# Side-chain replacements in a minibinder against a cyclophilin TM1367-like protein

The site on this cyclophilin TM1367-like domain-containing protein posed a problem of mixed chemistry. Its loops and a neighbouring helix presented nonpolar side chains, charged groups and backbone hydrogen-bonding sites close together, so a binder had to accommodate all three. The starting design was a 63-residue minibinder with an N-terminal loop and two helices.

Target sequence: MHRIKIEFEKGGVFTARLLEDEAPKTCDAILKHLPFAYKFHHSIVSGQAIVTLPPDLTVEPENQRTVGVPPGTLCFLVKDPPRNVPDEIYISYGLYFVSRCSTIDFQQPVNIFGQIESGFDELKKIGNRILMHGAEIVHFSLLEE

Starting binder sequence: SIIGDRKFNKAEQKALLKLVKKDEKKHEKDMKVDAPHMSPEEAKEDREDFKEMMNLLRKRILR

Structure prediction before any mutation:
């Protein structure tokens, strides 16, 4: 089981475990892509979540969850061009997270591939910070133990 | 589905606030299902945190 480090440019460092049993293909793609950094923006219609613009990574659909995503979950929204859905990486930071396409009013399933292990109060503050003050670059790297 | 860093015009504000209200109503329905599986303190904290987040979202939209 691999762990990754997640670092927000304006402060906040988290460890997440990769959910390799639940999403082996997505996790393999993530591991091969590490290290990476993307700007994360606050969502409008997906609740307590921050999200990338399309990353330079794509994966196939895997475990595909629509609801019940706990705080601190790393999700990959797999592109669906007929519904105008691009590839996106989400981090949930609260209980209310629902993946939605901005052009259609229903849930889009996501691959659940990682889980932040601690620091949820700080993560919520960062989610609110990004909402109010704008996107931040977030760095992902393999955590070497 | 991304807020970004720019101000919204009046039409965008109106559309976004309508979506926020729809999401609040959905959250209320979801909590009826979820609250029986939470302690009373957890459920209260979730409602307070969600309300605070929704207030921040409205403040951001109307900026």
């Amino acid at each position: 089981m691999h762990r990754i480090k997640i670092e927000f440019e304006k402060g906040g460092v988290f460890t997440a475990r990769l959910l390799e049993d639940e999403a082996p293909k997505t996790c393999d793609a993530i591991l091969k892509h590490l290290p990476f950094a993307y700007k994360f923006h606050h969502s409008i219609v997906s609740g307590q979540a921050i999200v990338t613009l399309p990353p330079d990574l794509t994966v196939e659909p895997e475990n595909q969850r629509t609801v019940g995503v706990p705080p601190g979950t790393l999700c990959f929204l797999v592109k669906d061009p007929p519904r105008n859905v691009p590839d996106e990486i989400y981090i949930s930071y609260g209980l209310y997270f629902v993946s939605r396409c901005s052009t259609i009013d229903f849930q889009q399933p996501v691959n659940i591939f990682g889980q932040i292990e601690s620091g949820f109060d700080e993560l919520k503050k960062i989610g609110n910070r990004i909402l109010m003050h704008g996107a931040e670059i977030v760095h992902f790297s393999l955590l070497e133990e | 589905s991304i807020i970004g860093d720019r101000k919204f015009n009046k039409a965008e504000q109106k559309a976004l606030l309508k979506l926020v209200k729809k999401d609040e109503k959905k959250h209320e329905k979801d909590m009826k299902v979820d609250a029986p599986h939470m302690s009373p303190e957890e459920a209260k904290e979730d409602r307070e945190d969600f309300k605070e987040m929704m207030n921040l979202l409205r403040k951001r939209i109307l900026r």

All structures were computed, and every effect on binding was a prediction from the modelled interface rather than a measurement. Each design was made from the best one so far, the incumbent, and compared with it. Replacements were always in the binder and were kept only where stated.

## The first helix and the binder's C-terminal end

Replacing aspartate 23 with glutamate left the prediction about level. In the first helix, Asp23 had formed a salt bridge with target Arg100, whereas the longer Glu23 hydrogen-bonded to target Tyr96. Binder Lys22 also lost its salt bridge to target Asp105, suggesting that these ion pairs contributed little on balance.

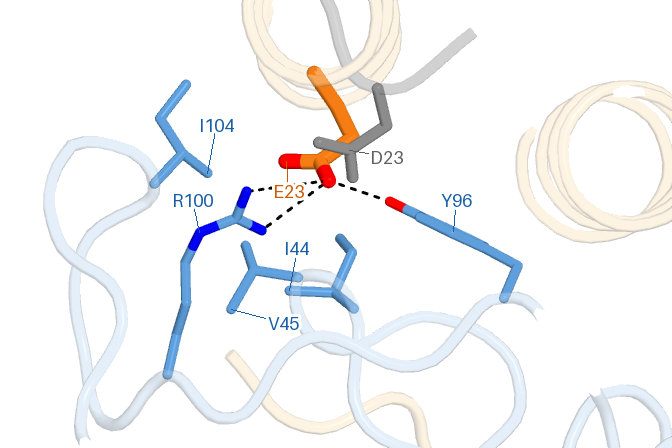
Aspartate 23 to glutamate near target Val45, Tyr96 and Arg100, with the old side chain gray, the new one orange and target residues blue. Dashes in these pictures mark polar contacts in a single prediction; the text goes by what most predictions agree on, which may be fewer bonds.

Histidine 27 to asparagine, a turn further along, also made no appreciable difference. His27 had only grazed target Tyr96, while the amide of Asn27 hydrogen-bonded to target Arg100. Binder Asp30 gained a salt bridge to the same arginine, but binder Arg60 lost contact with target Leu131. The added polar pairing brought no net benefit.

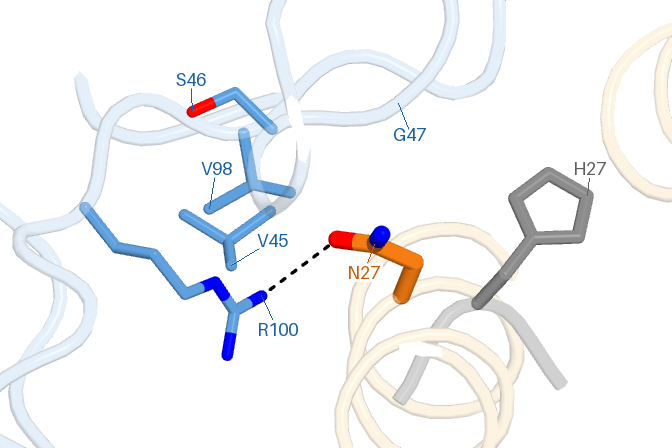
Histidine 27 to asparagine near target Val45, Val98 and Arg100, with the old binder superposed on the new pose.

With arginine 60 changed to glutamate, the design came out far behind in the prediction. Arg60, late in the second helix, had lain against target Leu131 and Met132; after the replacement, the binder could not be placed with confidence. Arginine's long stem may have suited this nonpolar surface, though the charge reversal could also have mattered.

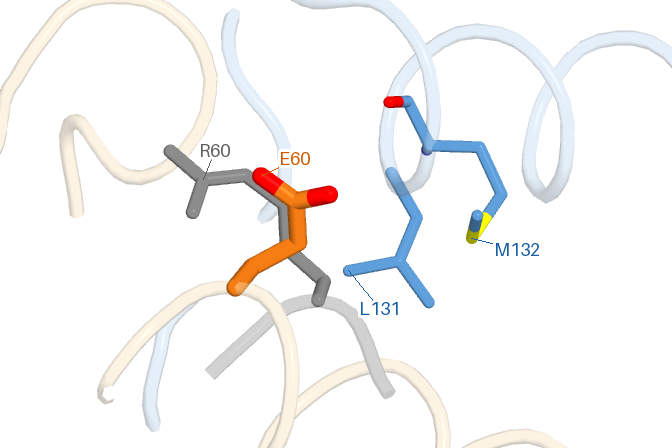
Arginine 60 to glutamate beside target Leu131 and Met132.

Leucine 19 to phenylalanine, combined with arginine 63 to tyrosine, finished roughly even with the incumbent. Leu19 had scarcely reached target Val45, whereas the larger ring packed against Val45, Arg100 and Ile104. At the C terminus, Arg63 had brushed target Met132, and Tyr63 found no stable partner. The pose shifted and the N-terminal backbone hydrogen bonds rearranged, possibly offsetting the new packing.

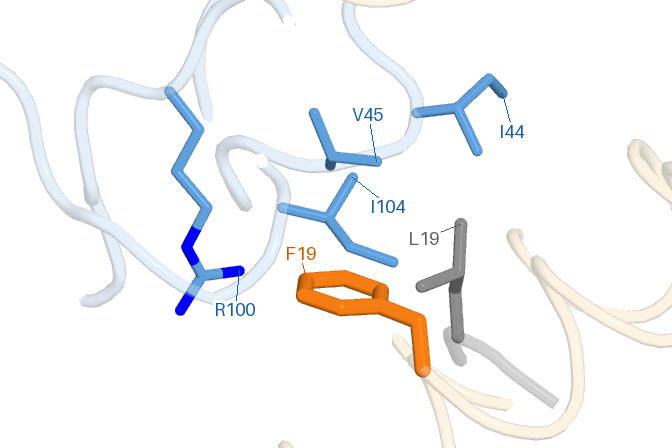
Leucine 19 to phenylalanine near target Ile44, Val45, Arg100 and Ile104.

Aspartate 23 to leucine came out far ahead in the prediction, and this design became the incumbent. Leu23 gave up the salt bridge to target Arg100 and packed against target Val45 and Ile104. Binder Asp49 also gained contact with target Gln48 and a hydrogen bond to the backbone of target Leu95. A carboxylate is costly to strip of water, so leucine probably suited this nonpolar patch better than either acid.

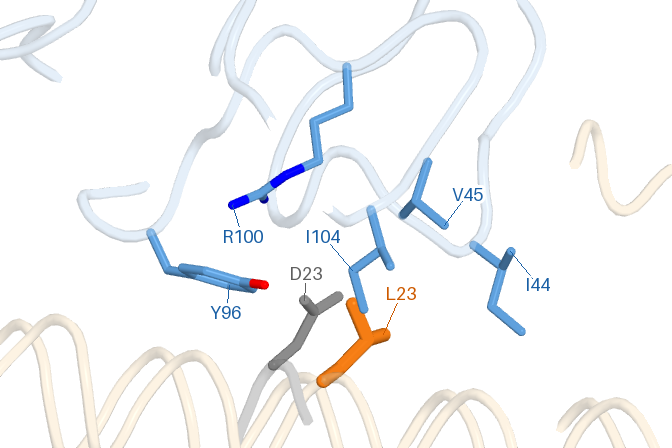
Aspartate 23 to leucine among target Val45, Arg100 and Ile104.

## The N-terminal loop and the faces of both helices

Leucine 16 to tryptophan fell behind the Leu23 incumbent. Both side chains rested on target Ile44 from the first helix, so the bulky indole found no additional partner. Binder Ile3 and Asp5 even gained contacts, and the interactions alone did not account for the setback.

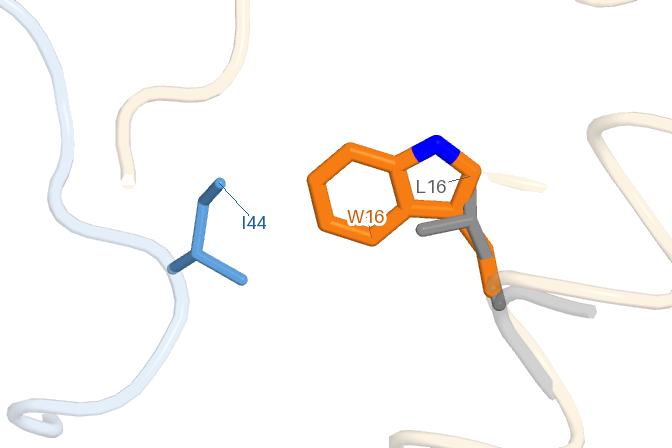
Leucine 16 to tryptophan beside target Ile44.

A design pairing serine 1 to tryptophan with isoleucine 2 to glutamine also came out behind. Trp1 retained the backbone hydrogen bond to target Ile44, but packed on that residue where Ser1 had touched target Val45. Gln2 kept isoleucine's contact with target His41, hydrogen-bonded to it and reached target Val51. These extra contacts did not explain the result, and neither replacement could be singled out.

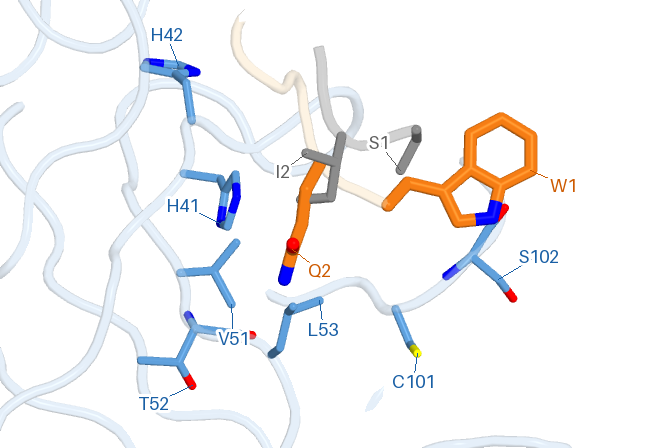
Serine 1 to tryptophan and isoleucine 2 to glutamine near target His41, His42 and Val51.

The prediction likewise put leucine 23 to alanine, made together with glutamate 45 to lysine, behind the incumbent. Ala23 lost the packing on target Val45 and Ile104 and only skimmed target Tyr96. In the second helix, Lys45 did not maintain glutamate's contact with target Leu95, and binder Asp49 lost its hydrogen bond to that residue's backbone. An underfilled patch was a plausible cause, but either replacement could have contributed.

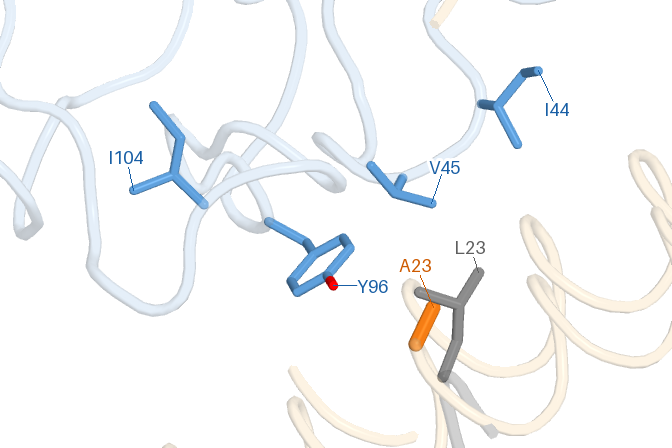
Leucine 23 to alanine near target Val45, Tyr96 and Ile104.

Trimming lysine 26 to alanine left the design essentially tied. Lys26, in the first helix, had lain against target Ile104 and Asp105, while Ala26 made no lasting contact. The lysine therefore appeared dispensable, despite its proximity to an opposite charge.

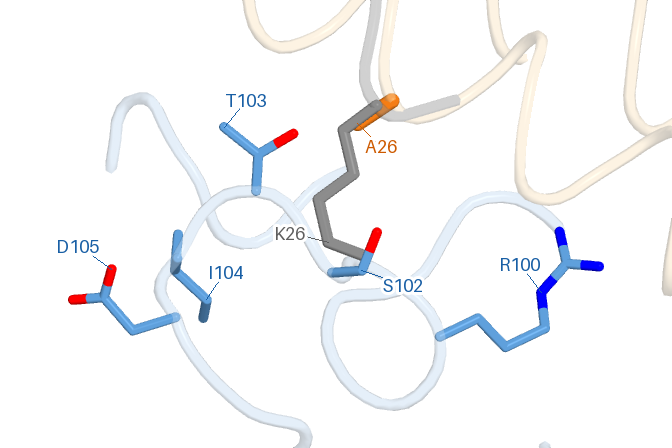
Lysine 26 to alanine near target Arg100, Ile104 and Asp105.

Leucine 23 to tyrosine came out behind. Tyr23 still packed on target Val45 but no longer on Ile104. Alongside the acids and alanine, this suggested that the patch called for a medium-sized aliphatic group, which could meet both residues as the flat, hydroxyl-bearing ring did not.

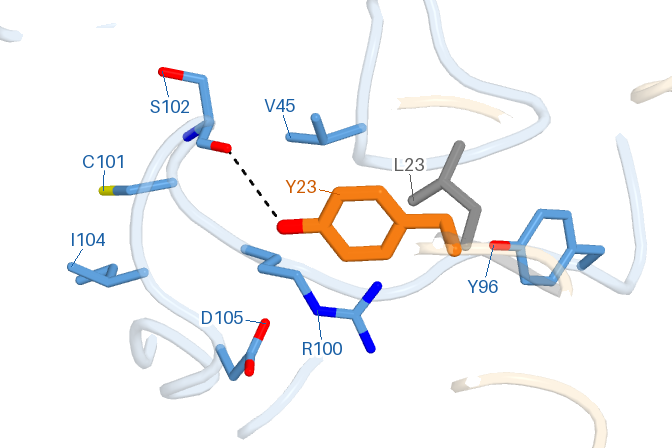
Leucine 23 to tyrosine near target Val45, Arg100 and Ile104.

When lysine 26 to glutamine accompanied arginine 60 to isoleucine, the design dropped far behind. Gln26 made only glancing contact with target Arg100, Ile104 and Asp105, while Ile60 still packed on target Leu131 and Met132. Binder Leu56 moved from target Asn128 to Leu131. Because position 26 had tolerated alanine, losing Arg60 was the likelier cause, although it was not isolated here. If so, nonpolar contact alone could not substitute for arginine's reach or charge.

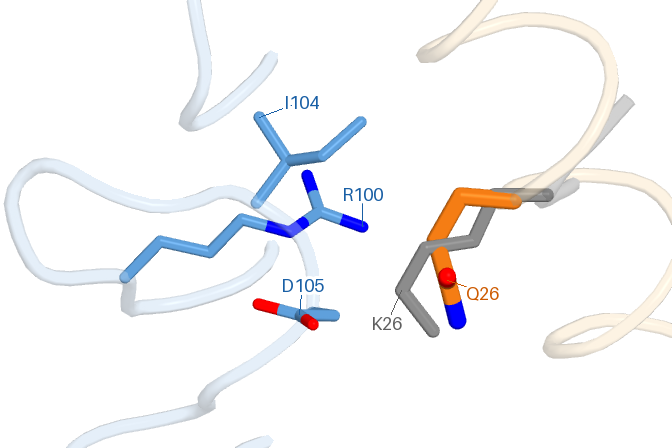
Lysine 26 to glutamine near target Arg100, Ile104 and Asp105.

## The second helix and the N-terminal loop

Lengthening aspartate 46 to glutamate put the design ahead in the prediction, making it the new incumbent. Asp46, in the second helix, had hardly reached target Leu95 and Tyr96, whereas Glu46 packed on both. With the charge unchanged, the extra methylene probably supplied the reach needed to meet this loop.

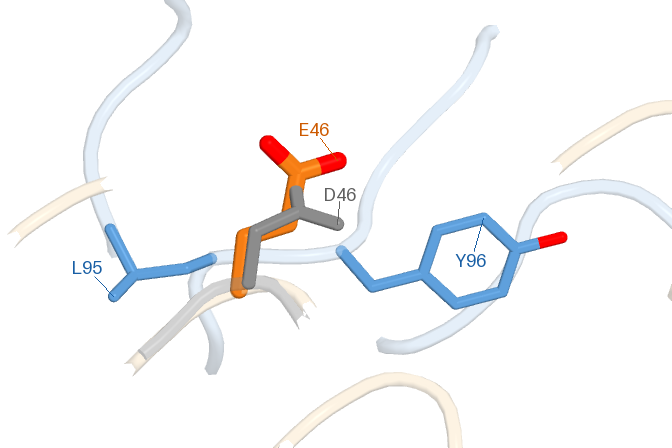
Aspartate 46 to glutamate beside target Leu95 and Tyr96.

Against the Glu46 incumbent, aspartate 5 to lysine was neither ahead nor behind. Asp5, in the N-terminal loop, had hydrogen-bonded to the backbone of target Ala135, and Lys5 made no persistent contact. That bond was apparently worth little, perhaps because water could satisfy the same groups.

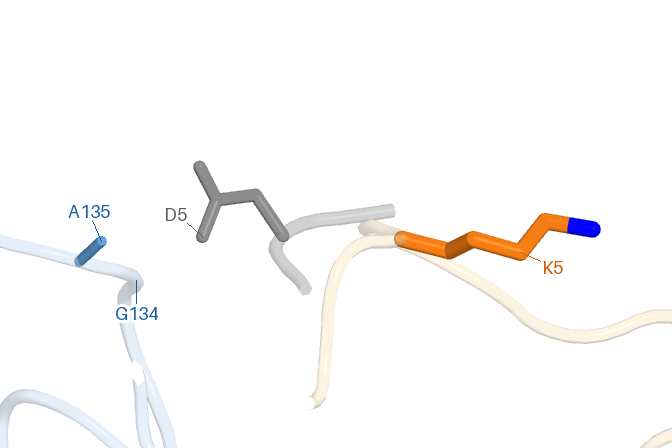
Aspartate 5 to lysine near target Gly134 and Ala135.

Isoleucine 2 to leucine together with methionine 53 to histidine came out ahead, and both were carried forward. Leu2 added target Ser43 to the existing contact with His41. In the second helix, Met53 had packed on target His42, Gly47, Gln48, Tyr96 and Leu131. His53 gave up His42 and Leu131 but hydrogen-bonded to the Gly47 backbone, as a methionine side chain could hardly do. Binder Leu16 and Leu19 also settled against target Ile44. The gain could not be apportioned between the replacements.

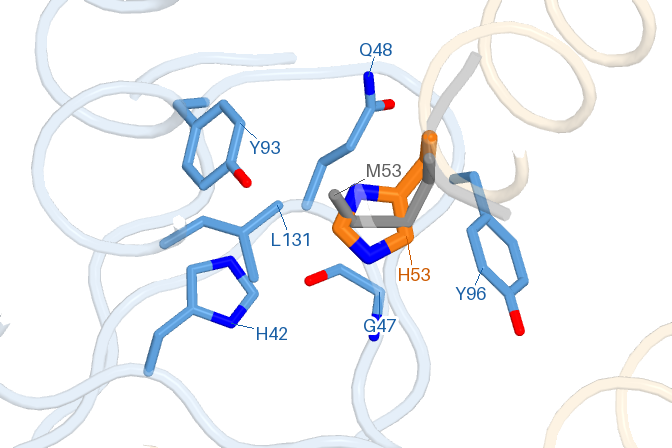
Methionine 53 to histidine among target His42, Gly47, Gln48 and Tyr96.

Aspartate 49 to asparagine stayed level with this new incumbent. Asp49 had packed on target Gln48 and Leu95, hydrogen-bonded to the Leu95 backbone and formed a salt bridge with target Lys124. The neutral Asn49 lost both polar links but hydrogen-bonded to Gln48 and remained against Leu95. The negative charge thus seemed unnecessary when another polar interaction was available.

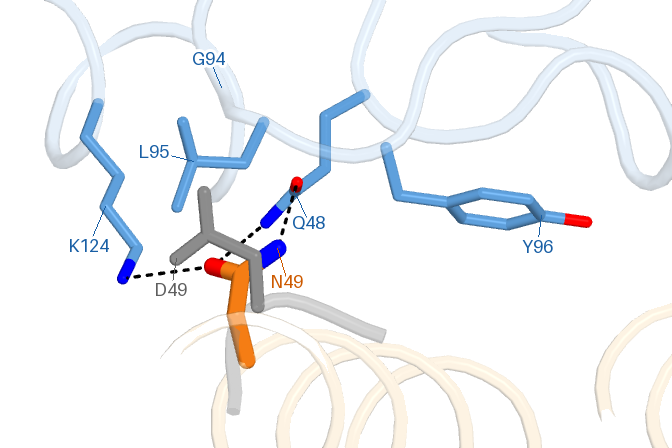
Aspartate 49 to asparagine near target Gln48, Leu95 and Lys124.

Nor did glutamate 46 to arginine move the prediction appreciably. Both side chains packed on target Leu95. That opposite charges fared alike, after glutamate had outperformed the shorter aspartate, supported the inference that length mattered more than charge here.

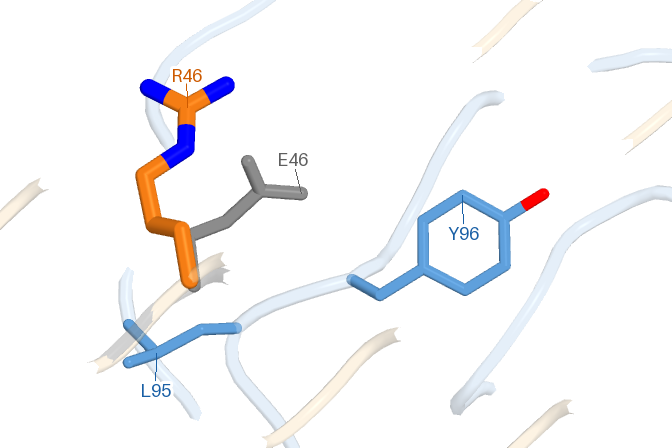
Glutamate 46 to arginine beside target Leu95 and Tyr96.

The combination of leucine 2 to glutamine and isoleucine 3 to lysine trailed the incumbent. Gln2 left target His41 and Ser43 for Ile44. Lys3 only grazed target His41 and Leu53, losing isoleucine's packing on Ser43 and Ile44 and its backbone hydrogen bond to His42. Binder Ser1 lost its backbone bond to target Ile44, and binder Leu23 its contact with target Val45. The polar pair probably unseated the loop, though their separate effects were unknown.

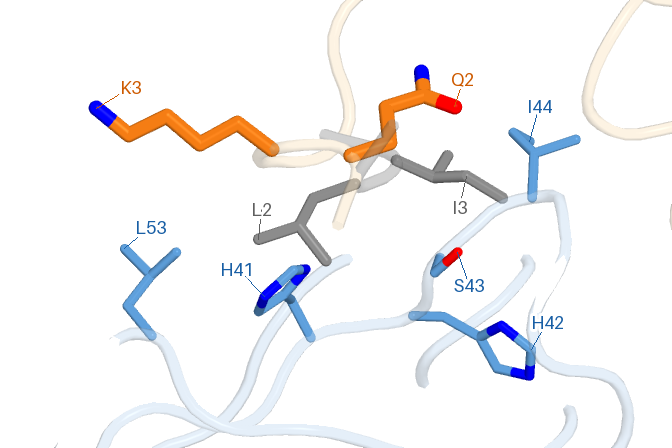
Leucine 2 to glutamine and isoleucine 3 to lysine near target His41, His42, Ser43 and Ile44, with the old binder superposed on the new pose.

Leucine 56 to glutamate produced a near tie. Either side chain packed on Asn128 in the target helix, a polar neighbour that presumably had no special need for leucine. Binder Arg60 gained packing and a backbone hydrogen bond with target Leu131, without a net advantage.

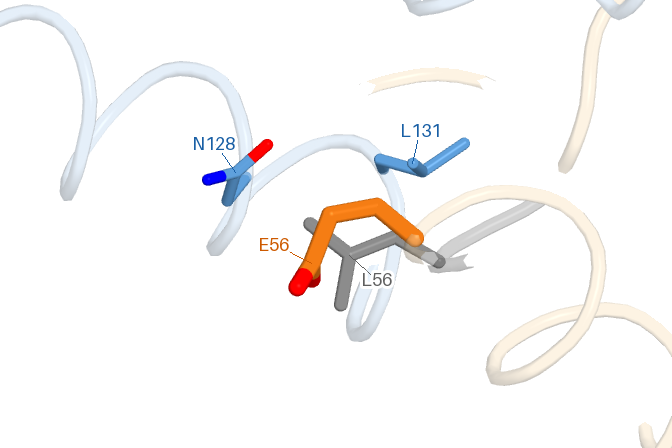
Leucine 56 to glutamate near target Asn128 and Leu131.

## The interface as a whole

The best design carried Leu2, Leu23, Glu46 and His53. It came out far ahead of the starting binder in the prediction, with a confidently modelled interface.

Final binder sequence: SLIGDRKFNKAEQKALLKLVKKLEKKHEKDMKVDAPHMSPEEAKEEREDFKEHMNLLRKRILR

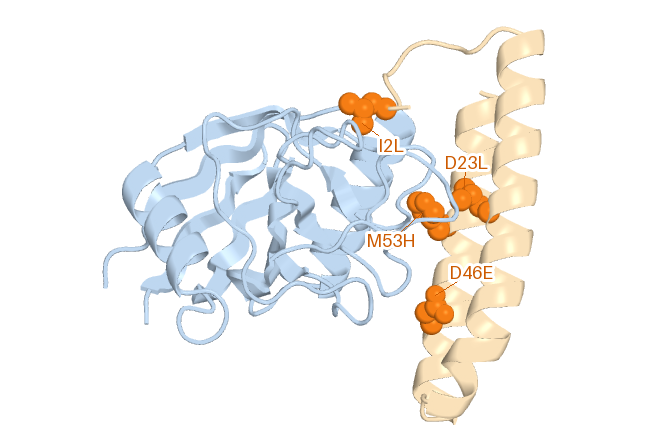
The final complex, with the target pale blue, the binder pale orange and the side chains that differ from the start as orange spheres.

The predictions most clearly favored a medium-sized aliphatic side chain at binder position 23, against target Val45 and Ile104, and retention of binder Arg60 beside target Met132. Position 46 was best served by a long side chain, of either charge, that reached target Leu95. Binder Leu2 and Ile3 lay along target His41 to Ile44, with the loop's backbone hydrogen bonds intact, and binder His53 bonded to the Gly47 backbone of the target. Support for Leu2, Ile3 and His53 came only from paired replacements.

The predictions disfavored acids or tyrosine at position 23, tryptophan at 16 and glutamate at 60, as well as the paired changes that put alanine at 23, isoleucine at 60 or glutamine at 2. Binder positions 5, 26, 27, 49 and 56 tolerated the single replacements tried. Overall, the modelled site favored well-fitted packing and a seated N-terminal loop over additional salt bridges.